# A nanobody against a Physalacriaceae AMP-binding enzyme C-terminal domain-containing protein

Target sequence: MNTFDPDRAKLSEEVETIIYTHPGQYVREVVVAGVSAGTSRNRHEKLLRAWIVLSKAGEKAGDPAVVDALRRWTERNLVKSKWLHGGIEVVGEFPESSNGKTLRRVLVDDYERRVGVFLKGKL

Starting nanobody, numbered sequentially like the target: QVQLVESGGGLVQAGGSLRLSCAASGSKFSKAVEGWYRQAPGKERELVAAIKSSQEKPYYADSVKGRFTISRDNAKNTVYLQMNSLKPEDTAVYYCAAFWRDEGDGYWGQGTQVTVSS

In silico complex, binder last:
């Protein structure tokens, strides 16, 4: 059985596409990536998480309204295995390389570091 | 000024085919996503298919998978929806929409009617 799935990048692209398609058009940029749940029991399990930069319409609607609308939209248009169980975060800008490419790993690492610090503090 | 113009709708018998076109003009920026939506009377507008400009694998609603194909002709700045094996429940106004990454707004076409008779 092939446990490596080259379609994992394509899964992120599919969810990103759906986020863009919300009729309110709230999103200027989006990244979807897998994040660790942050527990020792689930360290191999990945949850889908989205980071978004708001469009003008999204800014007018406000962060909580946009996040809720996008969660409902993705749940309406995607099967449960593709839902954003890792949450949706509004950011002001994405981290970029010197040539302007979005650094997805930085977003994931920053989130997982924040979760890891929380769990370490409980021990 | 960005404009999106749908065409290709009409009346067709069940089992038939139609090809919708959505021609875009007026934008200097790259598109993030283009999509086809439909709305039947008394129903909410629903997503039918979508394609991301930097990625080639389209999304399809379950109700149209295997029957509909979205495609793009970048030279003509046009997105197509090939609709095969049409059913009466496909009857709706079909809209295209696009969101340009750097403009901060999305745009809708005016819609084109598709009617599938039995």
């Amino acid at each position: 059985m092939n446990t490596f799935d080259p379609d994992r990048a394509k899964l992120s692209e599919e969810v990103e596409t759906i986020i863009y398609t919300h009729p309110g058009q709230y999103v200027r940029e989006v990244v979807v990536a897998g994040v660790s749940a942050g527990t020792s029991r689930n360290r191999h399990e990945k949850l889908l998480r989205a980071w978004i930069v708001l469009s003008k319409a999204g800014e007018k609607a406000g962060d909580p309204a946009v996040v809720d609308a996008l969660r409902r939209w993705t749940e309406r248009n995607l099967v449960k295995s593709k839902w954003l169980h890792g949450g949706i975060e509004v950011v002001g800008e994405f981290p970029e390389s010197s040539n302007g490419k979005t650094l997805r790993r930085v977003l994931v690492d920053d989130y997982e570091r924040r979760v890891g610090v929380f769990l370490k503090g409980k021990l | 000024q960005v404009q999106l113009v749908e065409s290709g709708g009409g009346l067709v018998q069940a089992g038939g085919s139609l090809r919708l076109s959505c021609a875009a003009s007026g934008s200097k920026f790259s598109k993030a996503v283009e999509g086809w939506y439909r709305q039947a009377p008394g129903k909410e507008r629903e997503l039918v298919a979508a394609i991301k400009s930097s990625q080639e694998k389209p999304y399809y609603a379950d109700s149209v998978k295997g029957r509909f194909t979205i495609s793009r002709d970048n030279a003509k700045n046009t997105v197509y929806l090939q609709m095969n094996s049409l059913k009466p429940e496909d009857t709706a106004v079909y809209y295209c929409a696009a969101f340009w990454r750097d403009e901060g707004d999305g745009y809708w076409g005016q819609g084109t009617q598709v009617t599938v008779s039995s």

All structures here are models, and every effect on binding is predicted from them rather than measured.

## The CDR3 loop

The first variant, R to S at position 101, makes no difference in silico. The binder's arginine rests against target E29, whereas serine only grazes target R28. That arginine contact appears dispensable, and the starting design remains the running best.

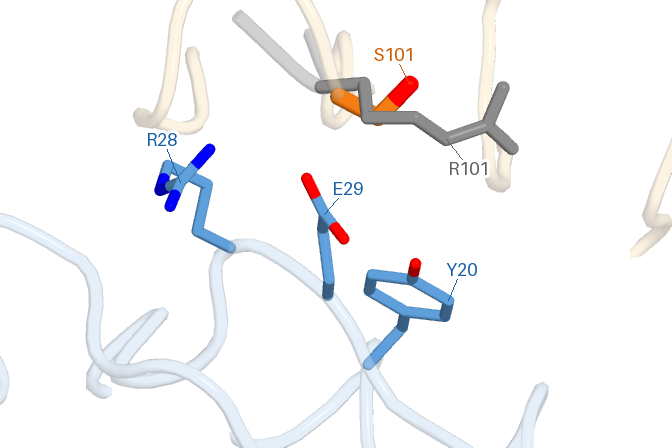
R to S at 101 beside target Y20, R28 and E29, with the old side chain gray, the new one orange and target residues blue. Throughout, dashed lines are the polar contacts of just the one model drawn; some don't hold up in repeat predictions, and the text doesn't count them.

G to N at position 106 also leaves the prediction level. Asparagine keeps glycine's backbone hydrogen bond to target Q25, packs against that residue and bonds to the backbone of target P23. The extra contacts bring no evident advantage, so glycine stays.

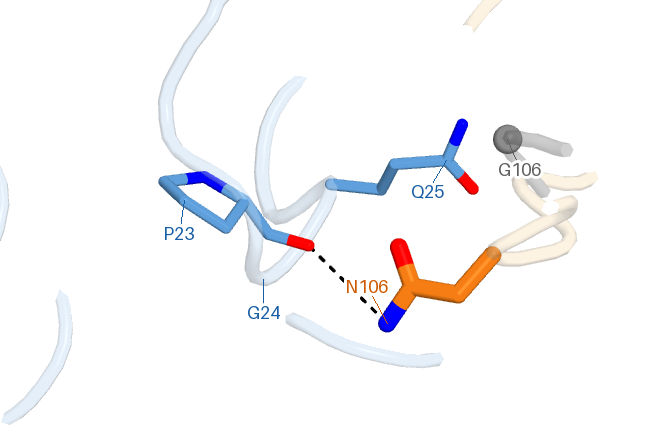
G to N at 106, with target P23, G24 and Q25.

Combining F to S at position 29, R to K at 101 and G to L at 106 is strongly disfavored by the calculation. Binder F29 has no stable contact to lose, while R101 and G106 meet target E29 and Q25. The variant has no reliable placement, and blame cannot be assigned to one mutation.

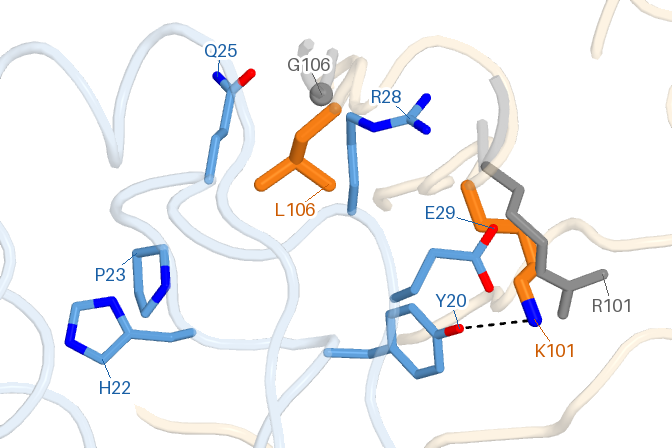
R to K at 101 and G to L at 106, with target Y20, H22, P23, Q25, R28 and E29.

With A to Y at position 97, the design underperforms badly in silico. The alanine, at the base of CDR3, makes no consistent target contact, and the tyrosine variant cannot be placed with confidence. A large ring may crowd the loop's foundation.

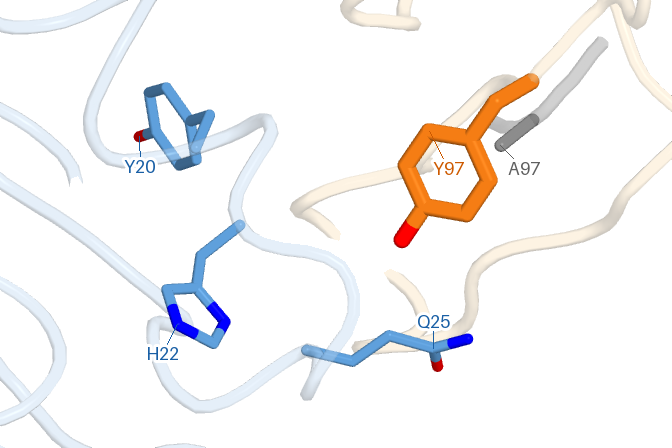
A to Y at 97, with target Y20, H22 and Q25.

## CDR2 and the target's helices

K to F at position 52 is heavily disfavored by the calculation. The binder's lysine forms a salt bridge with target E16, and phenylalanine yields no trustworthy complex. A bulky nonpolar ring probably suits this polar stretch of helix poorly.

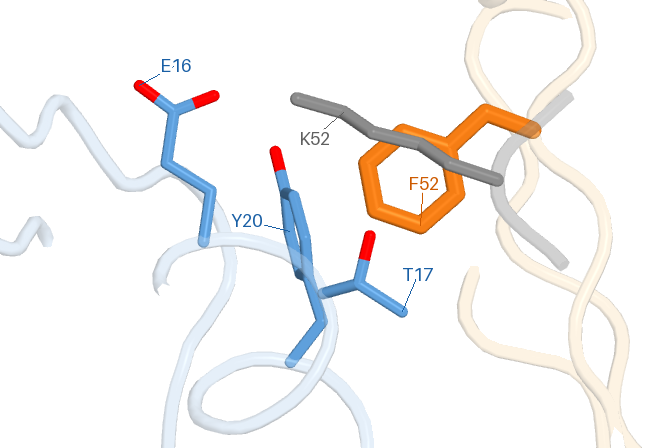
K to F at 52, with target E16, T17 and Y20.

K to N at position 52 outperforms the running best in silico. Asparagine trades the salt bridge for a hydrogen bond to target T17, and the binder's framework Y37 gains packing on target T21. The charge pair is therefore not essential, and a short polar side chain may let the surfaces settle together better. N52 is carried forward.

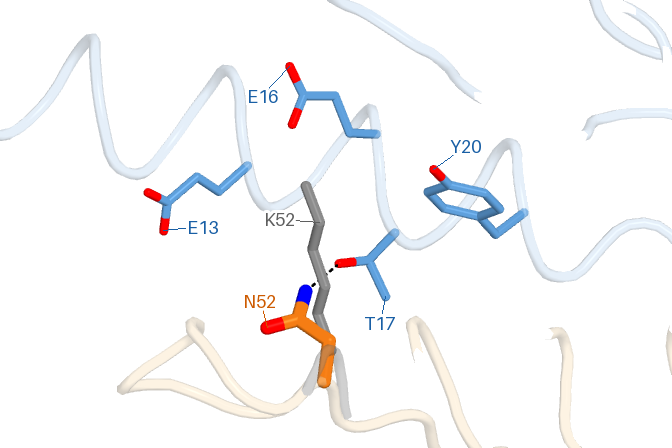
K to N at 52, with target E13, E16, T17 and Y20.

The calculation strongly disfavors Y to L at position 59. The binder's tyrosine packs against target I18 and N77 and hydrogen-bonds to the N77 backbone. Leucine, shorter and lacking a hydroxyl, gives no dependable binding mode, suggesting that hydrophobicity alone is insufficient here.

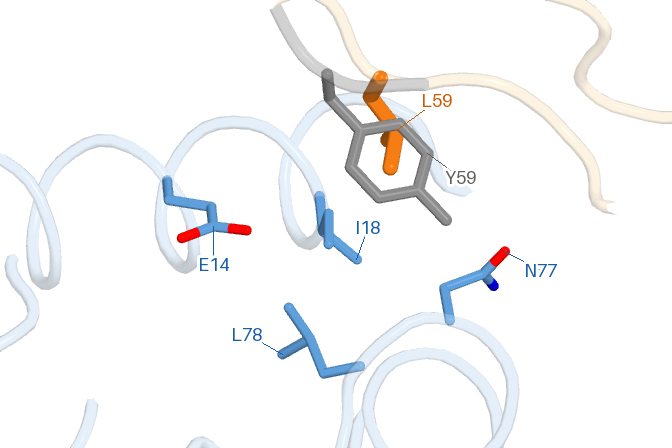
Y to L at 59, with target E14, I18, N77 and L78.

## Across the CDR loops

Together, V to N at position 33, F to L at 99 and Y to F at 107 come out about even with the running best. The binder shifts. Position 33 keeps target Y20 but loses T17, while position 99 exchanges target Y20 and T21 for R28 and retains Q25. Binder A98 and F107 gain backbone hydrogen bonds to Q25, but binder Y59 loses its bond to target N77. Gains and losses may cancel, and nothing is kept.

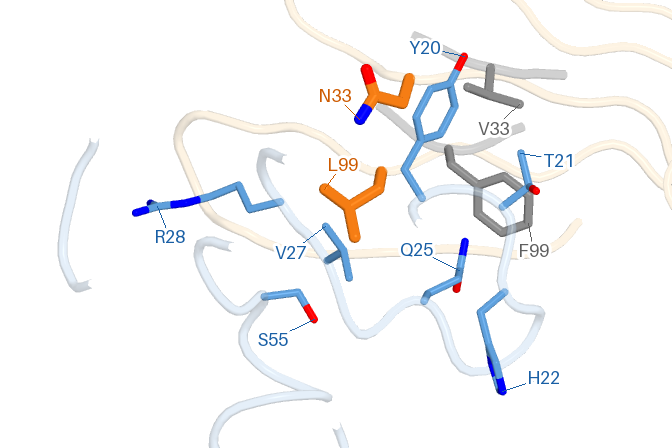
F to L at 99 and V to N at 33, with target Y20, T21, H22, Q25, V27, R28 and S55.

A variant with Q to T at position 55, F to L at 99 and R to L at 101 underperforms in silico. Binder T55 gains a hydrogen bond to target E13, but positions 99 and 101 both lose their packing on target Y20. Uncovering that ring could be the cost, though no mutation is isolated.

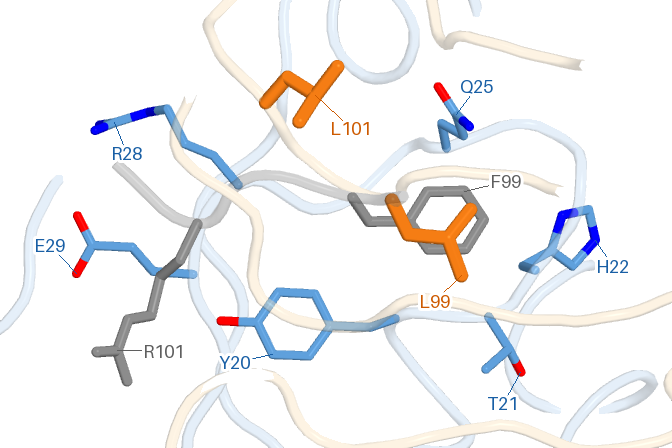
F to L at 99 and R to L at 101, with target Y20, T21, H22, Q25, R28 and E29.

N to D at position 52, Q to L at 55 and Y to D at 59 are jointly neither favored nor disfavored. The nanobody, however, docks differently. Binder D52 has no lasting contact, L55 lies against target N42, and D59 brushes target S40 and R41. This tie says little about tolerance at the original site, and the running best stands.

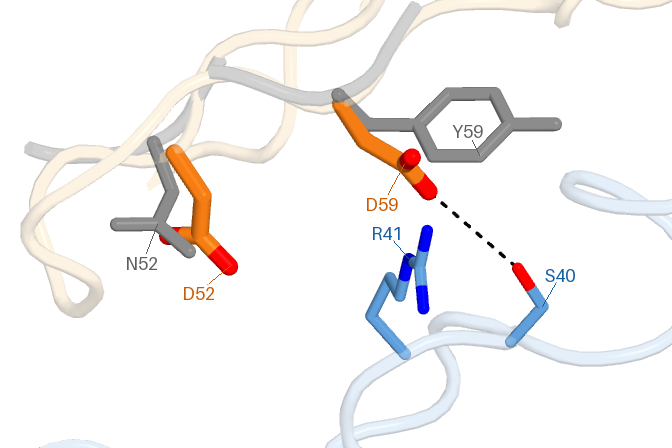
Y to D at 59 and N to D at 52 near target S40 and R41, with the old binder laid onto the new pose.

The combination of S to Q at position 54, Y to D at 59 and F to I at 99 underperforms by a wide margin in silico. No convincing complex emerges. Binder S54 only skims target E13, but Y59 and F99 both supply aromatic packing. Losing those rings is a plausible, unproven cause.

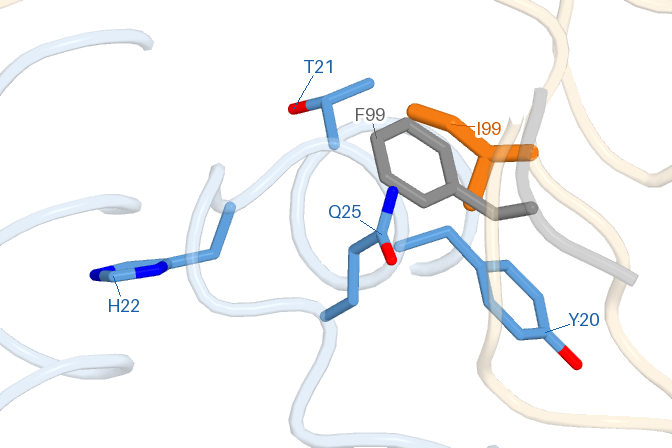
F to I at 99, with target Y20, T21, H22 and Q25.

## CDR3 and the surface around target Q25

F to Y at position 99 leaves the calculation essentially unmoved. Both rings pack against target Y20, T21 and Q25, and the added hydroxyl finds no hydrogen-bond partner on the target. Phenylalanine is retained.

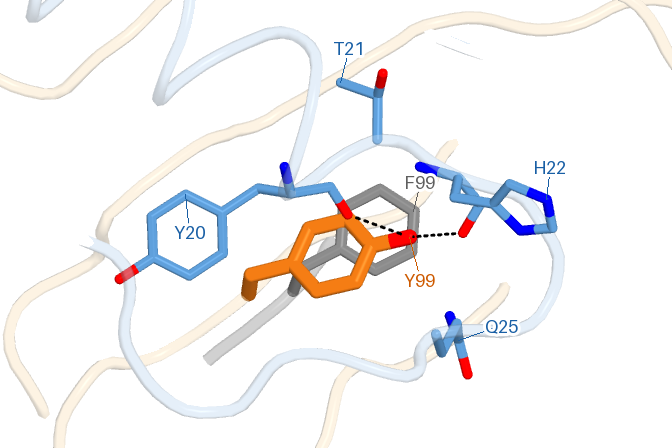
F to Y at 99, with target Y20, T21, H22 and Q25.

G to D at position 106 is sharply disfavored by the calculation. In the running best, this glycine only lightly meets target Q25, and the aspartate variant has no confident placement. The contacts do not explain this. Since asparagine was tolerated in the starting design, added charge in an already acidic loop is a likelier cause than size.

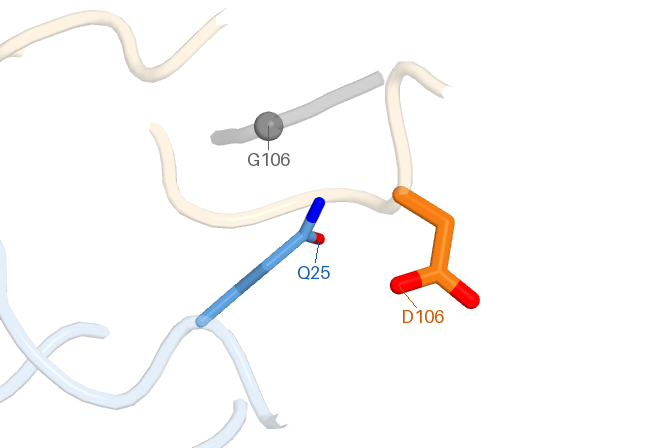
G to D at 106 beside target Q25, with the variant laid onto the earlier design's pose.

F to H at position 99, E to T at 103 and D to E at 105 together outperform the running best in silico. Histidine keeps the packing on target Y20, exchanges T21 and Q25 for R28, and hydrogen-bonds to the backbone of target V27 and R28. Binder T103 bonds to R28 through its own backbone, while E105 only approaches target R28 and K56.

Binder D102 also no longer sits close to the like-charged target E29, but that relief occurs in variants that do not improve. The new hydrogen bonds seem the better explanation, although no single mutation can take credit. All three are carried forward.

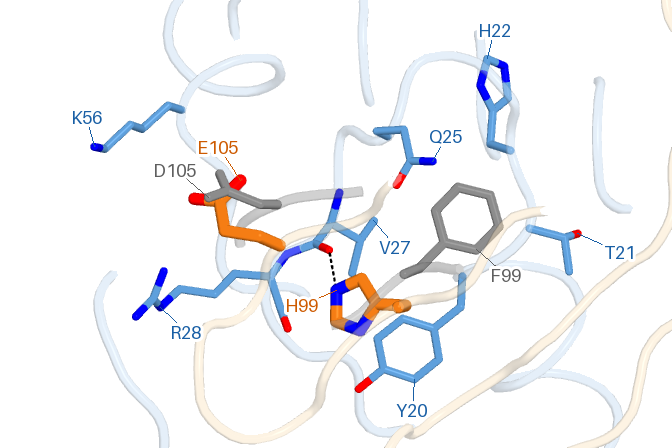
F to H at 99 and D to E at 105, with target Y20, T21, H22, Q25, V27, R28 and K56.

## The far end of CDR2

Y to G at position 59 underperforms in silico. The binder's tyrosine now hydrogen-bonds to both the backbone and side chain of target N77, besides packing on I18 and N77. Glycine preserves none of this, which again suggests that tyrosine anchors this pose.

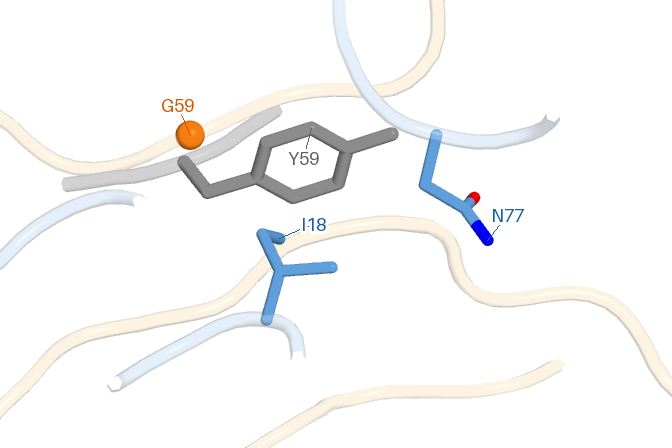
Y to G at 59, with target I18 and N77.

The calculation is indifferent to K to A at position 57. The binder's lysine is only marginally in contact with target E14, as alanine is with target K10. The position looks peripheral, and lysine stays.

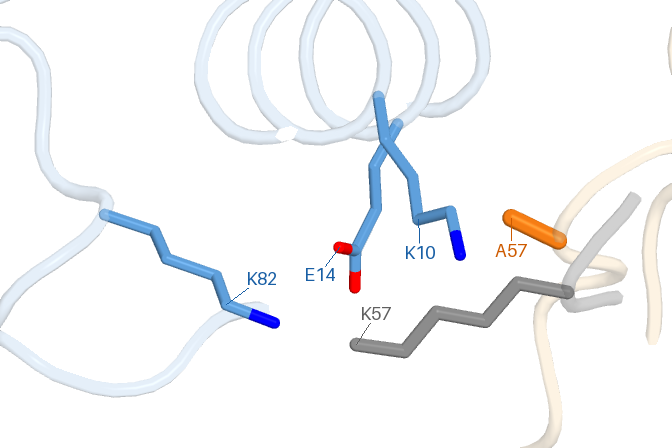
K to A at 57, with target K10, E14 and K82.

## What this target wants

The overall best design carries N52, H99, T103 and E105. It far outperforms the starting nanobody in silico, with a confidently predicted interface.

Its sequence: QVQLVESGGGLVQAGGSLRLSCAASGSKFSKAVEGWYRQAPGKERELVAAINSSQEKPYYADSVKGRFTISRDNAKNTVYLQMNSLKPEDTAVYYCAAHWRDTGEGYWGQGTQVTVSS

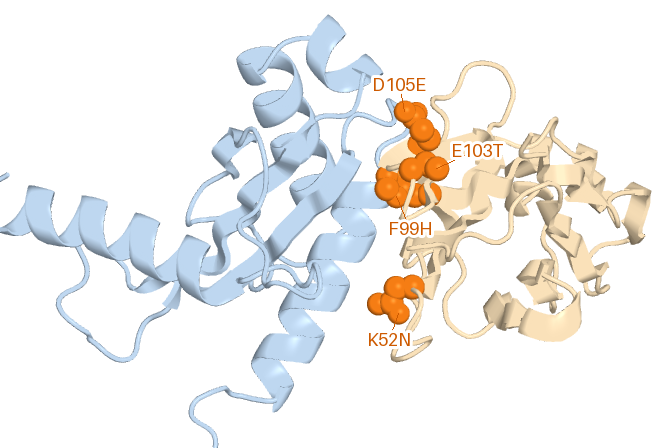
The whole final complex, target pale blue and binder pale orange, with side chains that differ from the start as orange spheres.

The predictions favor a binder that covers the helical surface around target T17, I18, Y20 and T21 and hydrogen-bonds along its edges. In CDR2, that means a short, neutral polar residue at 52 for target T17 and tyrosine at 59 for target I18 and N77. In CDR3, they favor histidine at 99 in company with T103 and E105, covering target Y20 and engaging V27 and R28.

Binder A32 and V33 also pack on target Y20. The framework contributes too, though it was never varied: Y37 and L47 lie against target T21 and W73, W108 against target P23, and E44 pairs with target R76.

The predictions argue against bulky aromatics at binder positions 52 and 97, aspartate at 106, and giving up tyrosine at 59. Serine at 101 and alanine at 57 appear tolerated but offer no computed gain.